# Fitting a nanobody to oligoribonuclease

How can one small protein complement a surface where clustered acids lie near lysines, a leucine and a tryptophan? Burying a charge costs it its water, while burying a greasy side chain pays only if the shapes match. This site on oligoribonuclease poses both problems to a nanobody.

Target sequence: MTQNANNLVWVDMEMTGLDPDTDKVLEIATIITDAQLNILAEGPVLAIHQPDDVLDNMNEWCVKVHGETGLTQRCRDSQISEQQAAQATLEFLKQWVPEGKAPLCGNSIGQDRRFMVGHMPELEAYFHYRNVDVSTVKELVKRWKPEVLDGFKKKGVHLALDDIRESIAEMAYYREHVFSI

Starting nanobody: QVQLVESGGGLVQPGGSLRLSCAASGFFGESSILYIMGWFRQAPGQGLEAVAAIFDYKDRTYYADSVKGRFTISRDNSKNTLYLQMNSLRAEDTAVYYCAAYIYDPETGSGSILYWGQGTLVTVSS

Co-folded model of the target and the binder:
Amino acid sequence: MTQNANNLVWVDMEMTGLDPDTDKVLEIATIITDAQLNILAEGPVLAIHQPDDVLDNMNEWCVKVHGETGLTQRCRDSQISEQQAAQATLEFLKQWVPEGKAPLCGNSIGQDRRFMVGHMPELEAYFHYRNVDVSTVKELVKRWKPEVLDGFKKKGVHLALDDIRESIAEMAYYREHVFSI
Amino acid sequence: QVQLVESGGGLVQPGGSLRLSCAASGFFGESSILYIMGWFRQAPGQGLEAVAAIFDYKDRTYYADSVKGRFTISRDNSKNTLYLQMNSLRAEDTAVYYCAAYIYDPETGSGSILYWGQGTLVTVSS
Repeated sequence: MTQNANNLVWVDMEMTGLDPDTDKVLEIATIITDAQLNILAEGPVLAIHQPDDVLDNMNEWCVKVHGETGLTQRCRDSQISEQQAAQATLEFLKQWVPEGKAPLCGNSIGQDRRFMVGHMPELEAYFHYRNVDVSTVKELVKRWKPEVLDGFKKKGVHLALDDIRESIAEMAYYREHVFSI
Repeated sequence: QVQLVESGGGLVQPGGSLRLSCAASGFFGESSILYIMGWFRQAPGQGLEAVAAIFDYKDRTYYADSVKGRFTISRDNSKNTLYLQMNSLRAEDTAVYYCAAYIYDPETGSGSILYWGQGTLVTVSS
């Protein structure tokens, strides 16, 4: 058993839009790091089946982005439900973190949690209620040390594992350039 | 009364640069969210083309293939202003450019509402 309460769980979710009550989850992916941001494991990358009317009725920007990354077609072809994706993710987490102890990590991760509450409640309940939100640090950097922002550039390719790796790298960048530790 | 006001259009030679601005004003309350801001364009006799967008969510951006590497979208949240830096302009970039925003208004309860600017003309001609 390799569980460690100090491990961090990094998540990226892709959705059809902003509203957890009316929008759907399209993809979930997970990476485990230790407390020092070293990657310990990359979890499953799960495209979630959605019907054609859901996928075709996204706003025009989402249609373009998810079409160009190939996510829309992966969702059409997928045989995985939201509940099955949540269960597979939960089984991965149980190998690395104890129940109720690990914070949820990522960029704007509170929005991902809002979707989990409604769509994946058993997965959401496995995390501690606290977040490690890289976007929170970014907001403070914008206000207190804005010159640091130009030193980190994301490619913005909207591929789940790459986006998670970029979130981890962004936090490591702020640790180096913003924190006195 | 959300308003989107574009500026910065004009005539430029091929290979030149322009910077478009879009100032957003008239927001409802502190809870309003500029979910997505972006640019569409319409060339004469053509349909509307999505050019570039910036998402509030996770600071993500989108660029059409026709403009990747040449155009850069950015936003100044302190001024609610969207920018499009257009470099290496080509004749096929000639179009009316529209600023657009998806804004969540909690009073409507119907998710994000799409707002449009009046457009600004960009002409790329030798």

All structures and binding outcomes here are computed predictions, not measurements. Residues are numbered sequentially along each chain, not by an antibody scheme. Each round makes two replacements in the baseline, the best design so far.

## Tyr35 to Leu and Ala53 to Thr

The binder's Tyr35, in CDR1, rests on target Gly17 and Leu18, and Ala53, in CDR2, meets target Trp61. Do leucine and threonine here gain affinity?

No, predicted affinity falls sharply, and the baseline stays. No reliable pose emerges, but branched threonine may crowd the tryptophan, or leucine may be a poor substitute for a flat ring.

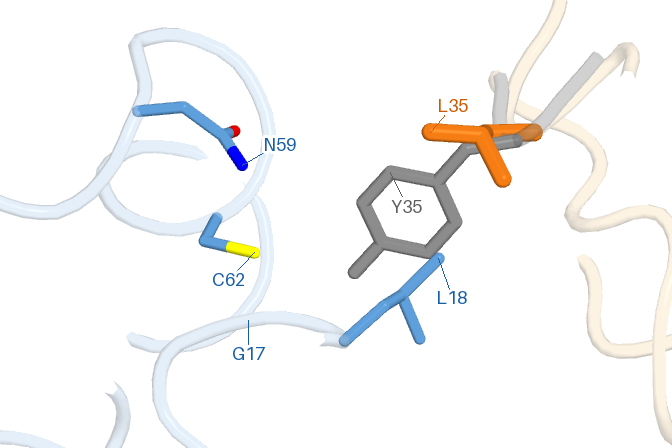
Tyr35 to Leu, with the old side chain gray, the new one orange, and target Gly17, Leu18, Asn59 and Cys62 blue. In every panel, a dashed line is a polar contact in that particular model; the discussion ignores those that don't recur across predictions.

## Phe55 to Lys and Asp59 to Glu

In CDR2, Phe55 lies against target Trp61 and Cys62, while Asp59 pairs with target Lys138. Do lysine and glutamate weaken or strengthen the association?

They are predicted to weaken it and are dropped. The new contacts are uncertain. Glutamate preserves the charge, so suspicion falls more on putting lysine in a hydrophobic spot.

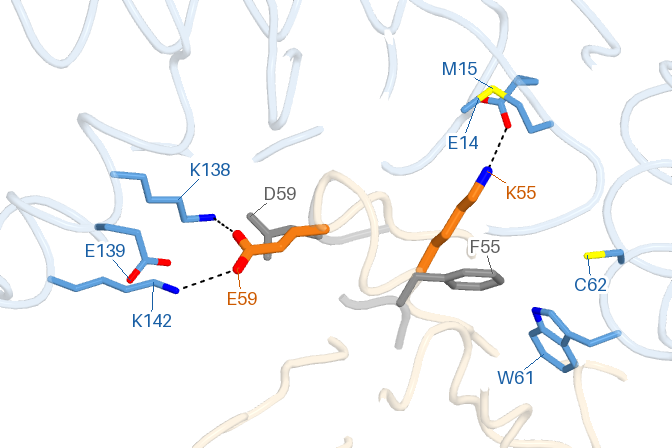
Phe55 to Lys and Asp59 to Glu, with target Trp61, Cys62 and Lys138.

## Tyr35 to Met and Tyr62 to Ser

Tyr35 touches target Gly17 and Leu18, and CDR2's Tyr62 covers Trp61, Lys64 and Val65 on a target helix. Would methionine and serine improve, impair or maintain binding?

They are expected to impair it severely, and neither is kept. The model finds no convincing placement, perhaps because two broad rings disappear at once.

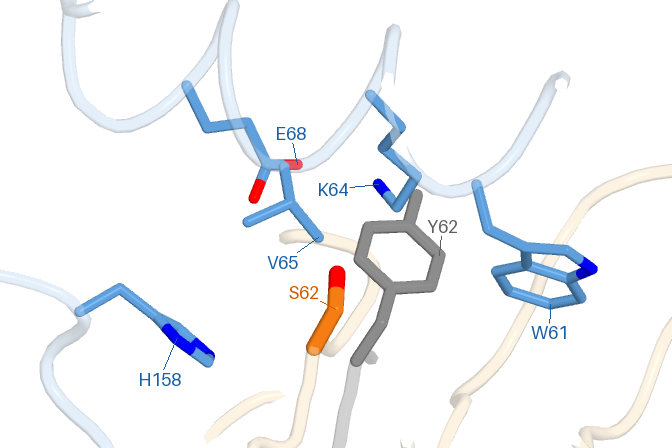
Tyr62 to Ser, beside target Trp61, Lys64 and Val65.

## Lys58 to Tyr and Tyr62 to Glu

CDR2's Lys58 forms salt bridges with target Asp12 and Asp112, and Tyr62 leans on the target's Trp61 helix. Do tyrosine and glutamate make the nanobody bind better?

No, modelled binding is far worse, so the baseline stands. The pose is unresolved, though losing a positive charge between two acids is a plausible cause.

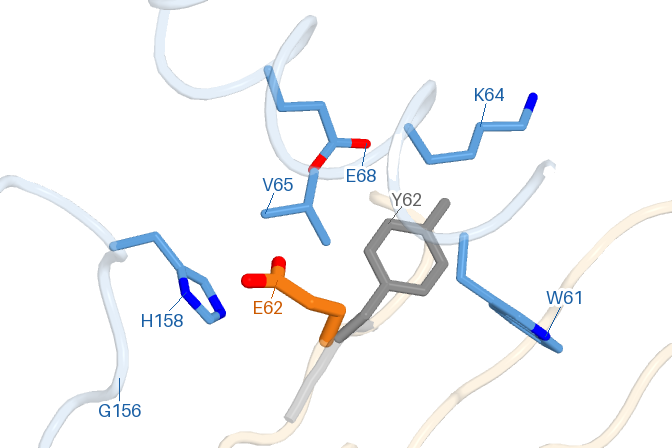
Tyr62 to Glu, laid onto the earlier design's pose near target Trp61, Lys64, Val65 and Glu68.

## Tyr57 to Ile and Arg60 to Tyr

In CDR2, Tyr57 contacts target Met15 and Gln111 and hydrogen-bonds to Asp112. Arg60 rests on target His158 and forms salt bridges with Asp12, Glu14 and Asp163. Does binding get worse or better with isoleucine and tyrosine?

Most likely neither, by the prediction, and the baseline is retained. Ile57 fits against target Ser108 and Gln111. Tyr60 still touches the histidine and hydrogen-bonds to the same acids, which may make up for the lost salt bridges.

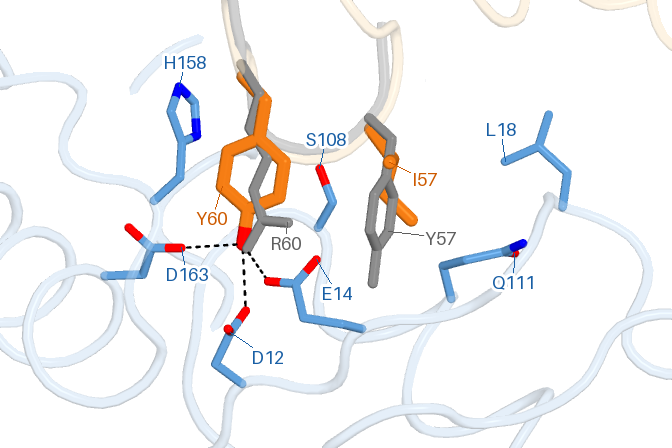
Tyr57 to Ile and Arg60 to Tyr, with target Asp12, Glu14, Ser108, Gln111, His158 and Asp163.

## Phe55 to Asn and Tyr57 to Ala

Phe55 meets target Trp61 and Cys62, and Tyr57 reaches target Met15, Gln111 and Asp112. Could asparagine and alanine give a tighter hold?

No, the computed hold is much looser, and both are set aside. No dependable pose remains, possibly because these smaller residues offer too little nonpolar surface.

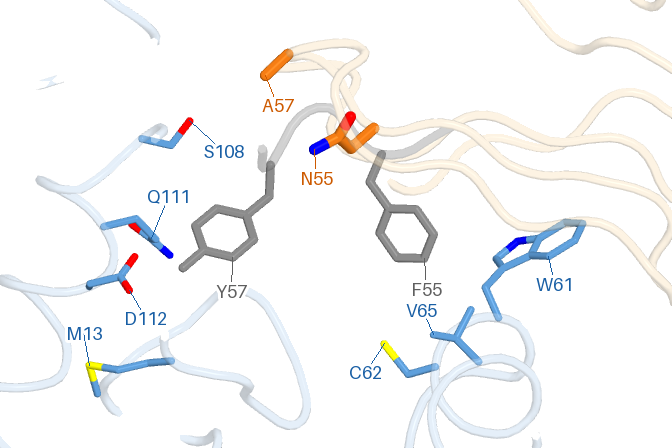
Phe55 to Asn and Tyr57 to Ala, laid onto the earlier design's pose near target Trp61, Cys62, Gln111 and Asp112.

## Ile36 to Val and Gly111 to Ile

CDR1's Ile36 presses on target Trp61, while CDR3's Gly111 only grazes target Asp19. Do valine and isoleucine raise affinity?

No, they reduce predicted affinity and are discarded. With the placement uncertain, valine may fall short of the tryptophan, or the loop may need glycine's flexibility.

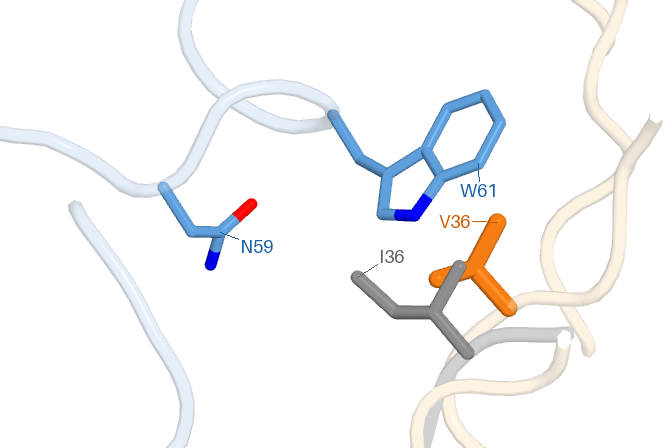
Ile36 to Val, beside target Asn59 and Trp61.

## Phe55 to Met and Asp59 to Ile

Phe55 sits on target Trp61 and Cys62, and Asp59 offsets the charge of target Lys138. Is the association weaker or stronger with methionine and isoleucine?

It is weaker in the model, leaving the baseline in place. The contacts cannot be read reliably, but losing either the ring or the salt bridge could account for it.

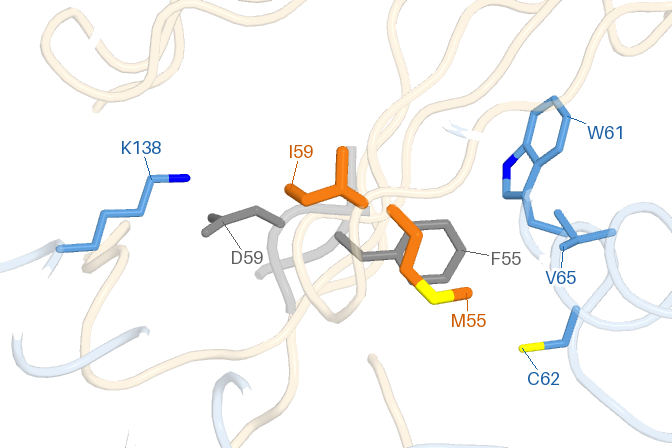
Phe55 to Met and Asp59 to Ile, with target Trp61, Cys62, Val65 and Lys138.

## Tyr35 to Phe and Thr61 to Tyr

Tyr35 lies on target Gly17 and Leu18, and the backbone of CDR2's Thr61 hydrogen-bonds to target His158. Are phenylalanine and tyrosine likely to improve, impair or maintain binding?

They improve predicted binding, and both enter the baseline. Phe35 keeps the same partners, while Tyr61 retains its backbone bond and adds another to the backbone of target Gly156. Binder Ala50 also gains contact with target Lys64, Phe55 with target His158, and Tyr57 with target Leu18. Shedding the hydroxyl at 35 may allow closer seating, though neither replacement is tested alone.

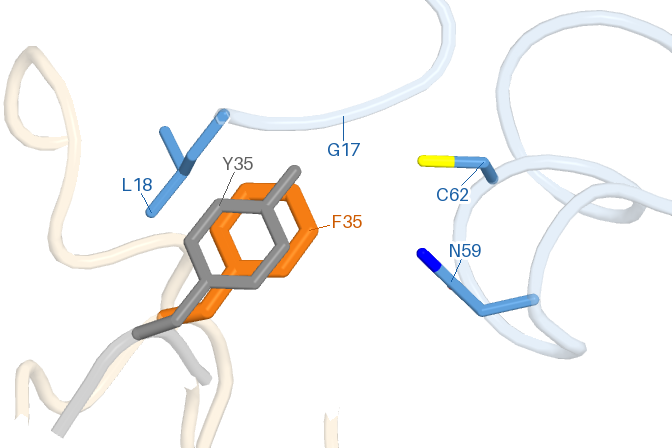
Tyr35 to Phe, with target Gly17, Leu18, Asn59 and Cys62.

## Phe35 to Tyr and Phe55 to Met

Phe35 touches target Gly17 and Leu18, and Phe55 now spans target Trp61, Val65 and His158. Do tyrosine and methionine make for better binding?

No, computed binding is worse, so both phenylalanines stay. Of those partners, Tyr35 keeps only Leu18 and Met55 only Val65, and the backbone bond to target Gly156 disappears. New hydrogen bonds from binder Asp59 to target Asn107 and Ser135 apparently fail to compensate.

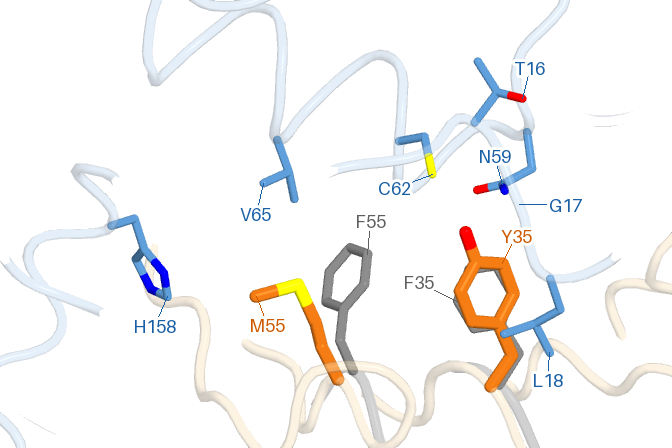
Phe35 to Tyr and Phe55 to Met, with target Gly17, Leu18, Val65 and His158.

## Lys58 to Leu and Tyr62 to Asp

Lys58 bridges target Asp12 and Asp112, while Tyr62 lies along target Lys64 and Val65 and hydrogen-bonds to Glu68. Is binding worse or better with leucine and aspartate?

It is predicted to be much worse, and the baseline holds. There is no trustworthy pose, but removing the lysine again may leave the target's acids without a countercharge.

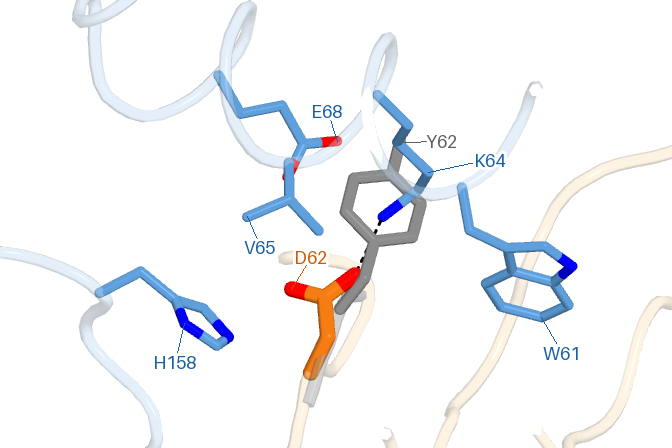
Tyr62 to Asp, near target Lys64, Val65 and Glu68.

## Tyr57 to Ile and Leu114 to Tyr

Tyr57 contacts target Leu18, Ser108 and Gln111, and CDR3's Leu114 just brushes target Glu60. Could isoleucine and tyrosine tighten the hold?

Yes, the modelled hold is tighter, and both are carried forward. Ile57 keeps target Leu18 and Gln111, and its backbone bonds to Ser108. Tyr114 meets target Trp61 and hydrogen-bonds to the Glu60 backbone. Since Ile57 earlier belongs to a neutral pair, the tyrosine's longer reach is the likelier explanation, though unproven.

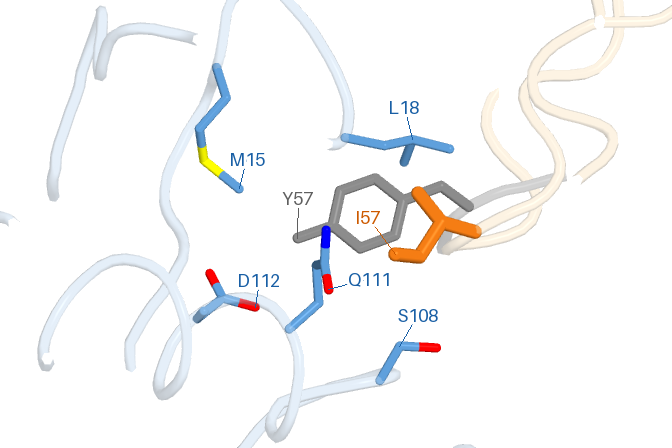
Tyr57 to Ile, with target Leu18, Ser108 and Gln111.

## Ile33 to Leu and Ile36 to Phe

In CDR1, Ile33 rests on target Leu18 and Ile36 on target Trp61. Do leucine and phenylalanine bring a gain in affinity?

No, expected affinity drops steeply, and both isoleucines remain. The model settles on no clear pose. A ring at 36 may be too bulky beside the tryptophan.

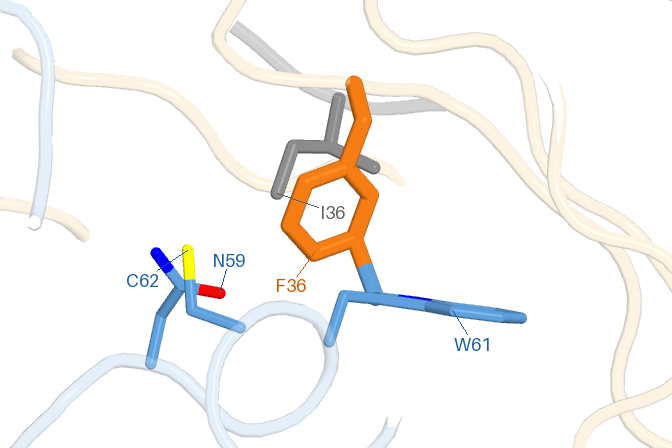
Ile36 to Phe, beside target Asn59, Trp61 and Cys62.

## Phe35 to Tyr and Ala100 to Leu

Phe35 touches target Gly17, Leu18 and Cys62, and CDR3's Ala100 abuts target Trp61. Do tyrosine and leucine weaken or strengthen the association?

They weaken it greatly in the prediction and are not kept. Tyr35 retains only target Leu18. Leu100 still meets the tryptophan, but binder Phe40 loses target Glu60. Added bulk may shift the fit, although these modest changes hardly explain so large a drop.

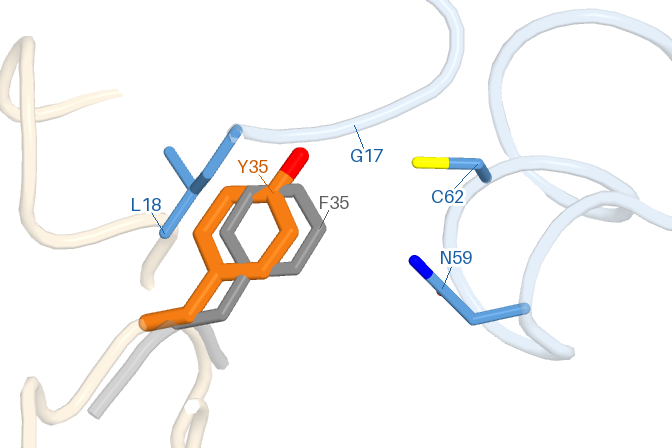
Phe35 to Tyr, with target Gly17, Leu18 and Cys62.

## Tyr61 to Ile and Tyr62 to Asp

Tyr61 bonds through its backbone to target Gly156 and His158. Tyr62 covers target Trp61, Lys64 and Val65 and hydrogen-bonds to Glu68. Should isoleucine and aspartate improve, impair or maintain binding?

They improve computed binding and join the baseline. Asp62 forms a salt bridge with target Lys64 and touches Val65, though it sits near the like charge of Glu68. Ile61 scarcely reaches target His158. Binder Phe35 loses its contacts, while Ile36 picks up target Leu18 and the Lys58 backbone bonds to target Ser108.

The salt bridge and reseating may outweigh the losses. This also suggests that Asp62's earlier poor showing owes more to the accompanying loss of Lys58.

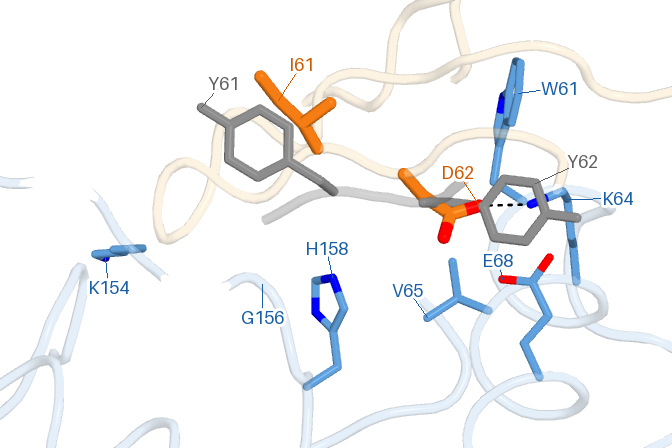
Tyr61 to Ile and Tyr62 to Asp, with target Lys64, Val65, Glu68, Gly156 and His158.

## Tyr102 to Lys and Tyr104 to Phe

In CDR3, Tyr102 leans on target Asn59. Tyr104 covers target Leu18, Asp19 and Pro20, hydrogen-bonding to the aspartate. Does binding go up with lysine and phenylalanine?

No, predicted binding is far worse, so the tyrosines stay. No firm pose results, and the cost could come from the missing ring at 102 or the missing hydroxyl at 104.

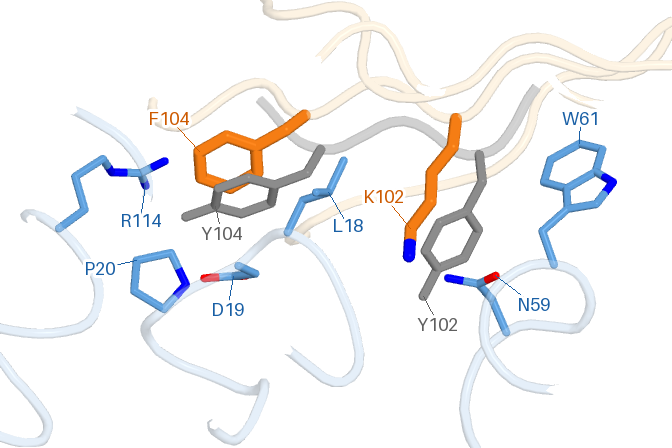
Tyr102 to Lys and Tyr104 to Phe, with target Leu18, Asp19, Pro20 and Asn59.

## Arg60 to Tyr and Tyr114 to Glu

Arg60 pairs with target Asp12, Glu14 and Asp163, while Tyr114 engages target Asn59, Glu60 and Trp61. Do tyrosine and glutamate leave binding worse or better?

Much worse, the model suggests, and the baseline is unchanged. The geometry is uncertain. Because Tyr60 is tolerated in an earlier pair, trading the ring at 114 for an acid near target Glu60 seems the greater liability.

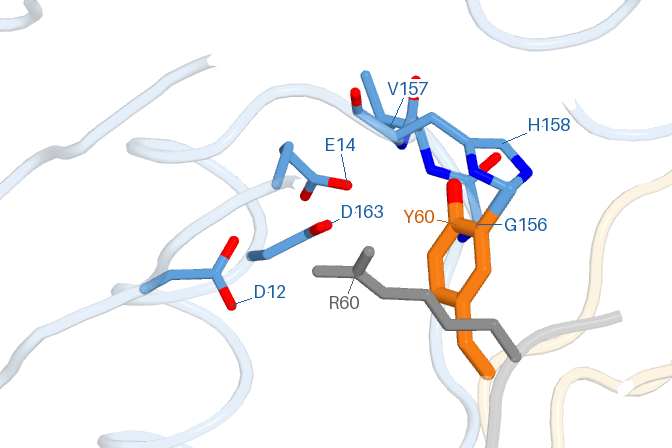
Arg60 to Tyr, with target Asp12, Glu14, His158 and Asp163.

## Asp62 to Trp and Tyr104 to Lys

Asp62 pairs with target Lys64, and Tyr104 lies over target Leu18, Asp19 and Pro20. Could tryptophan and lysine give a firmer hold?

No, the predicted hold stays similar, and neither is adopted. Trp62 spreads over target Trp61, Lys64 and Val65 and hydrogen-bonds to Glu68. Lys104 forms a salt bridge with target Asp19 but approaches the positive Arg114. The two positions trade packing and charge pairing in opposite directions, which may cancel out.

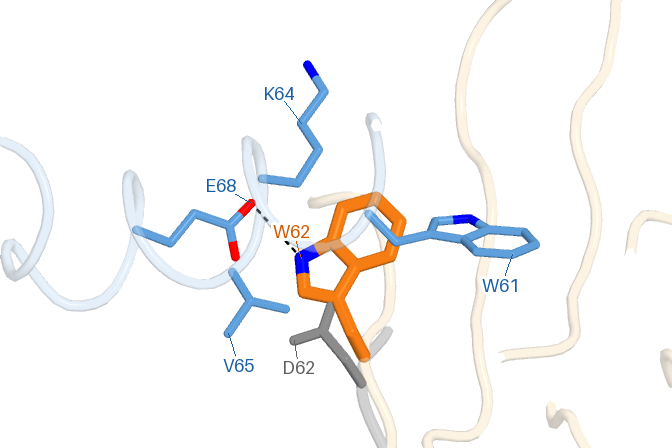
Asp62 to Trp, with target Trp61, Lys64, Val65 and Glu68.

## What does this target want from a binder?

The best design carries Tyr35 to Phe, Tyr57 to Ile, Thr61 to Ile, Tyr62 to Asp and Leu114 to Tyr. It is predicted to bind far better than the start, with a confidently modelled interface.

Its sequence: QVQLVESGGGLVQPGGSLRLSCAASGFFGESSILFIMGWFRQAPGQGLEAVAAIFDIKDRIDYADSVKGRFTISRDNSKNTLYLQMNSLRAEDTAVYYCAAYIYDPETGSGSIYYWGQGTLVTVSS

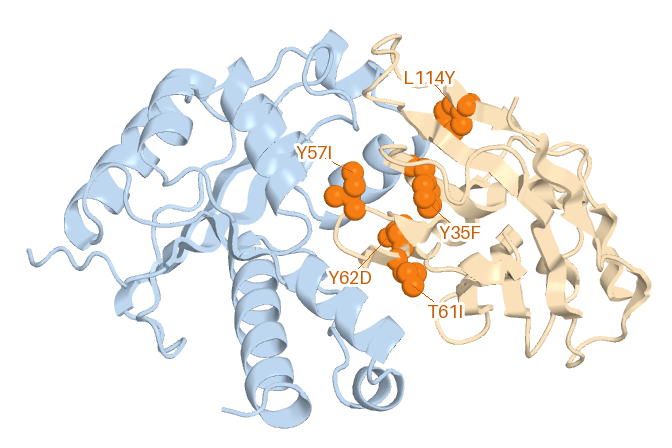
The whole final complex, with the target pale blue, the binder pale orange and side chains that differ from the start as orange spheres.

The predictions favor a close hydrophobic fit around target Trp61, supplied by binder Ile36, Phe40, Ala50, Ala53, Phe55 and Tyr114. Against the target's acids they favor Lys58 and a hydrogen-bond donor at 60, either arginine or, in one pairing, tyrosine. Binder Asp59 complements target Lys138, and Tyr102 and Tyr104 cover the target's loops.

Elsewhere on the binder, they lean toward phenylalanine at 35 and a sizeable nonpolar surface at 57. Position 62 accommodates either an aromatic ring or an aspartate that reaches target Lys64.

Because replacements come in pairs, each preference is an inference. With that caution, the predictions argue against adding bulk at 36, 53 or 100, shortening Ile36, removing the rings at 55, 102 or 114, and giving up the positive charge at 58.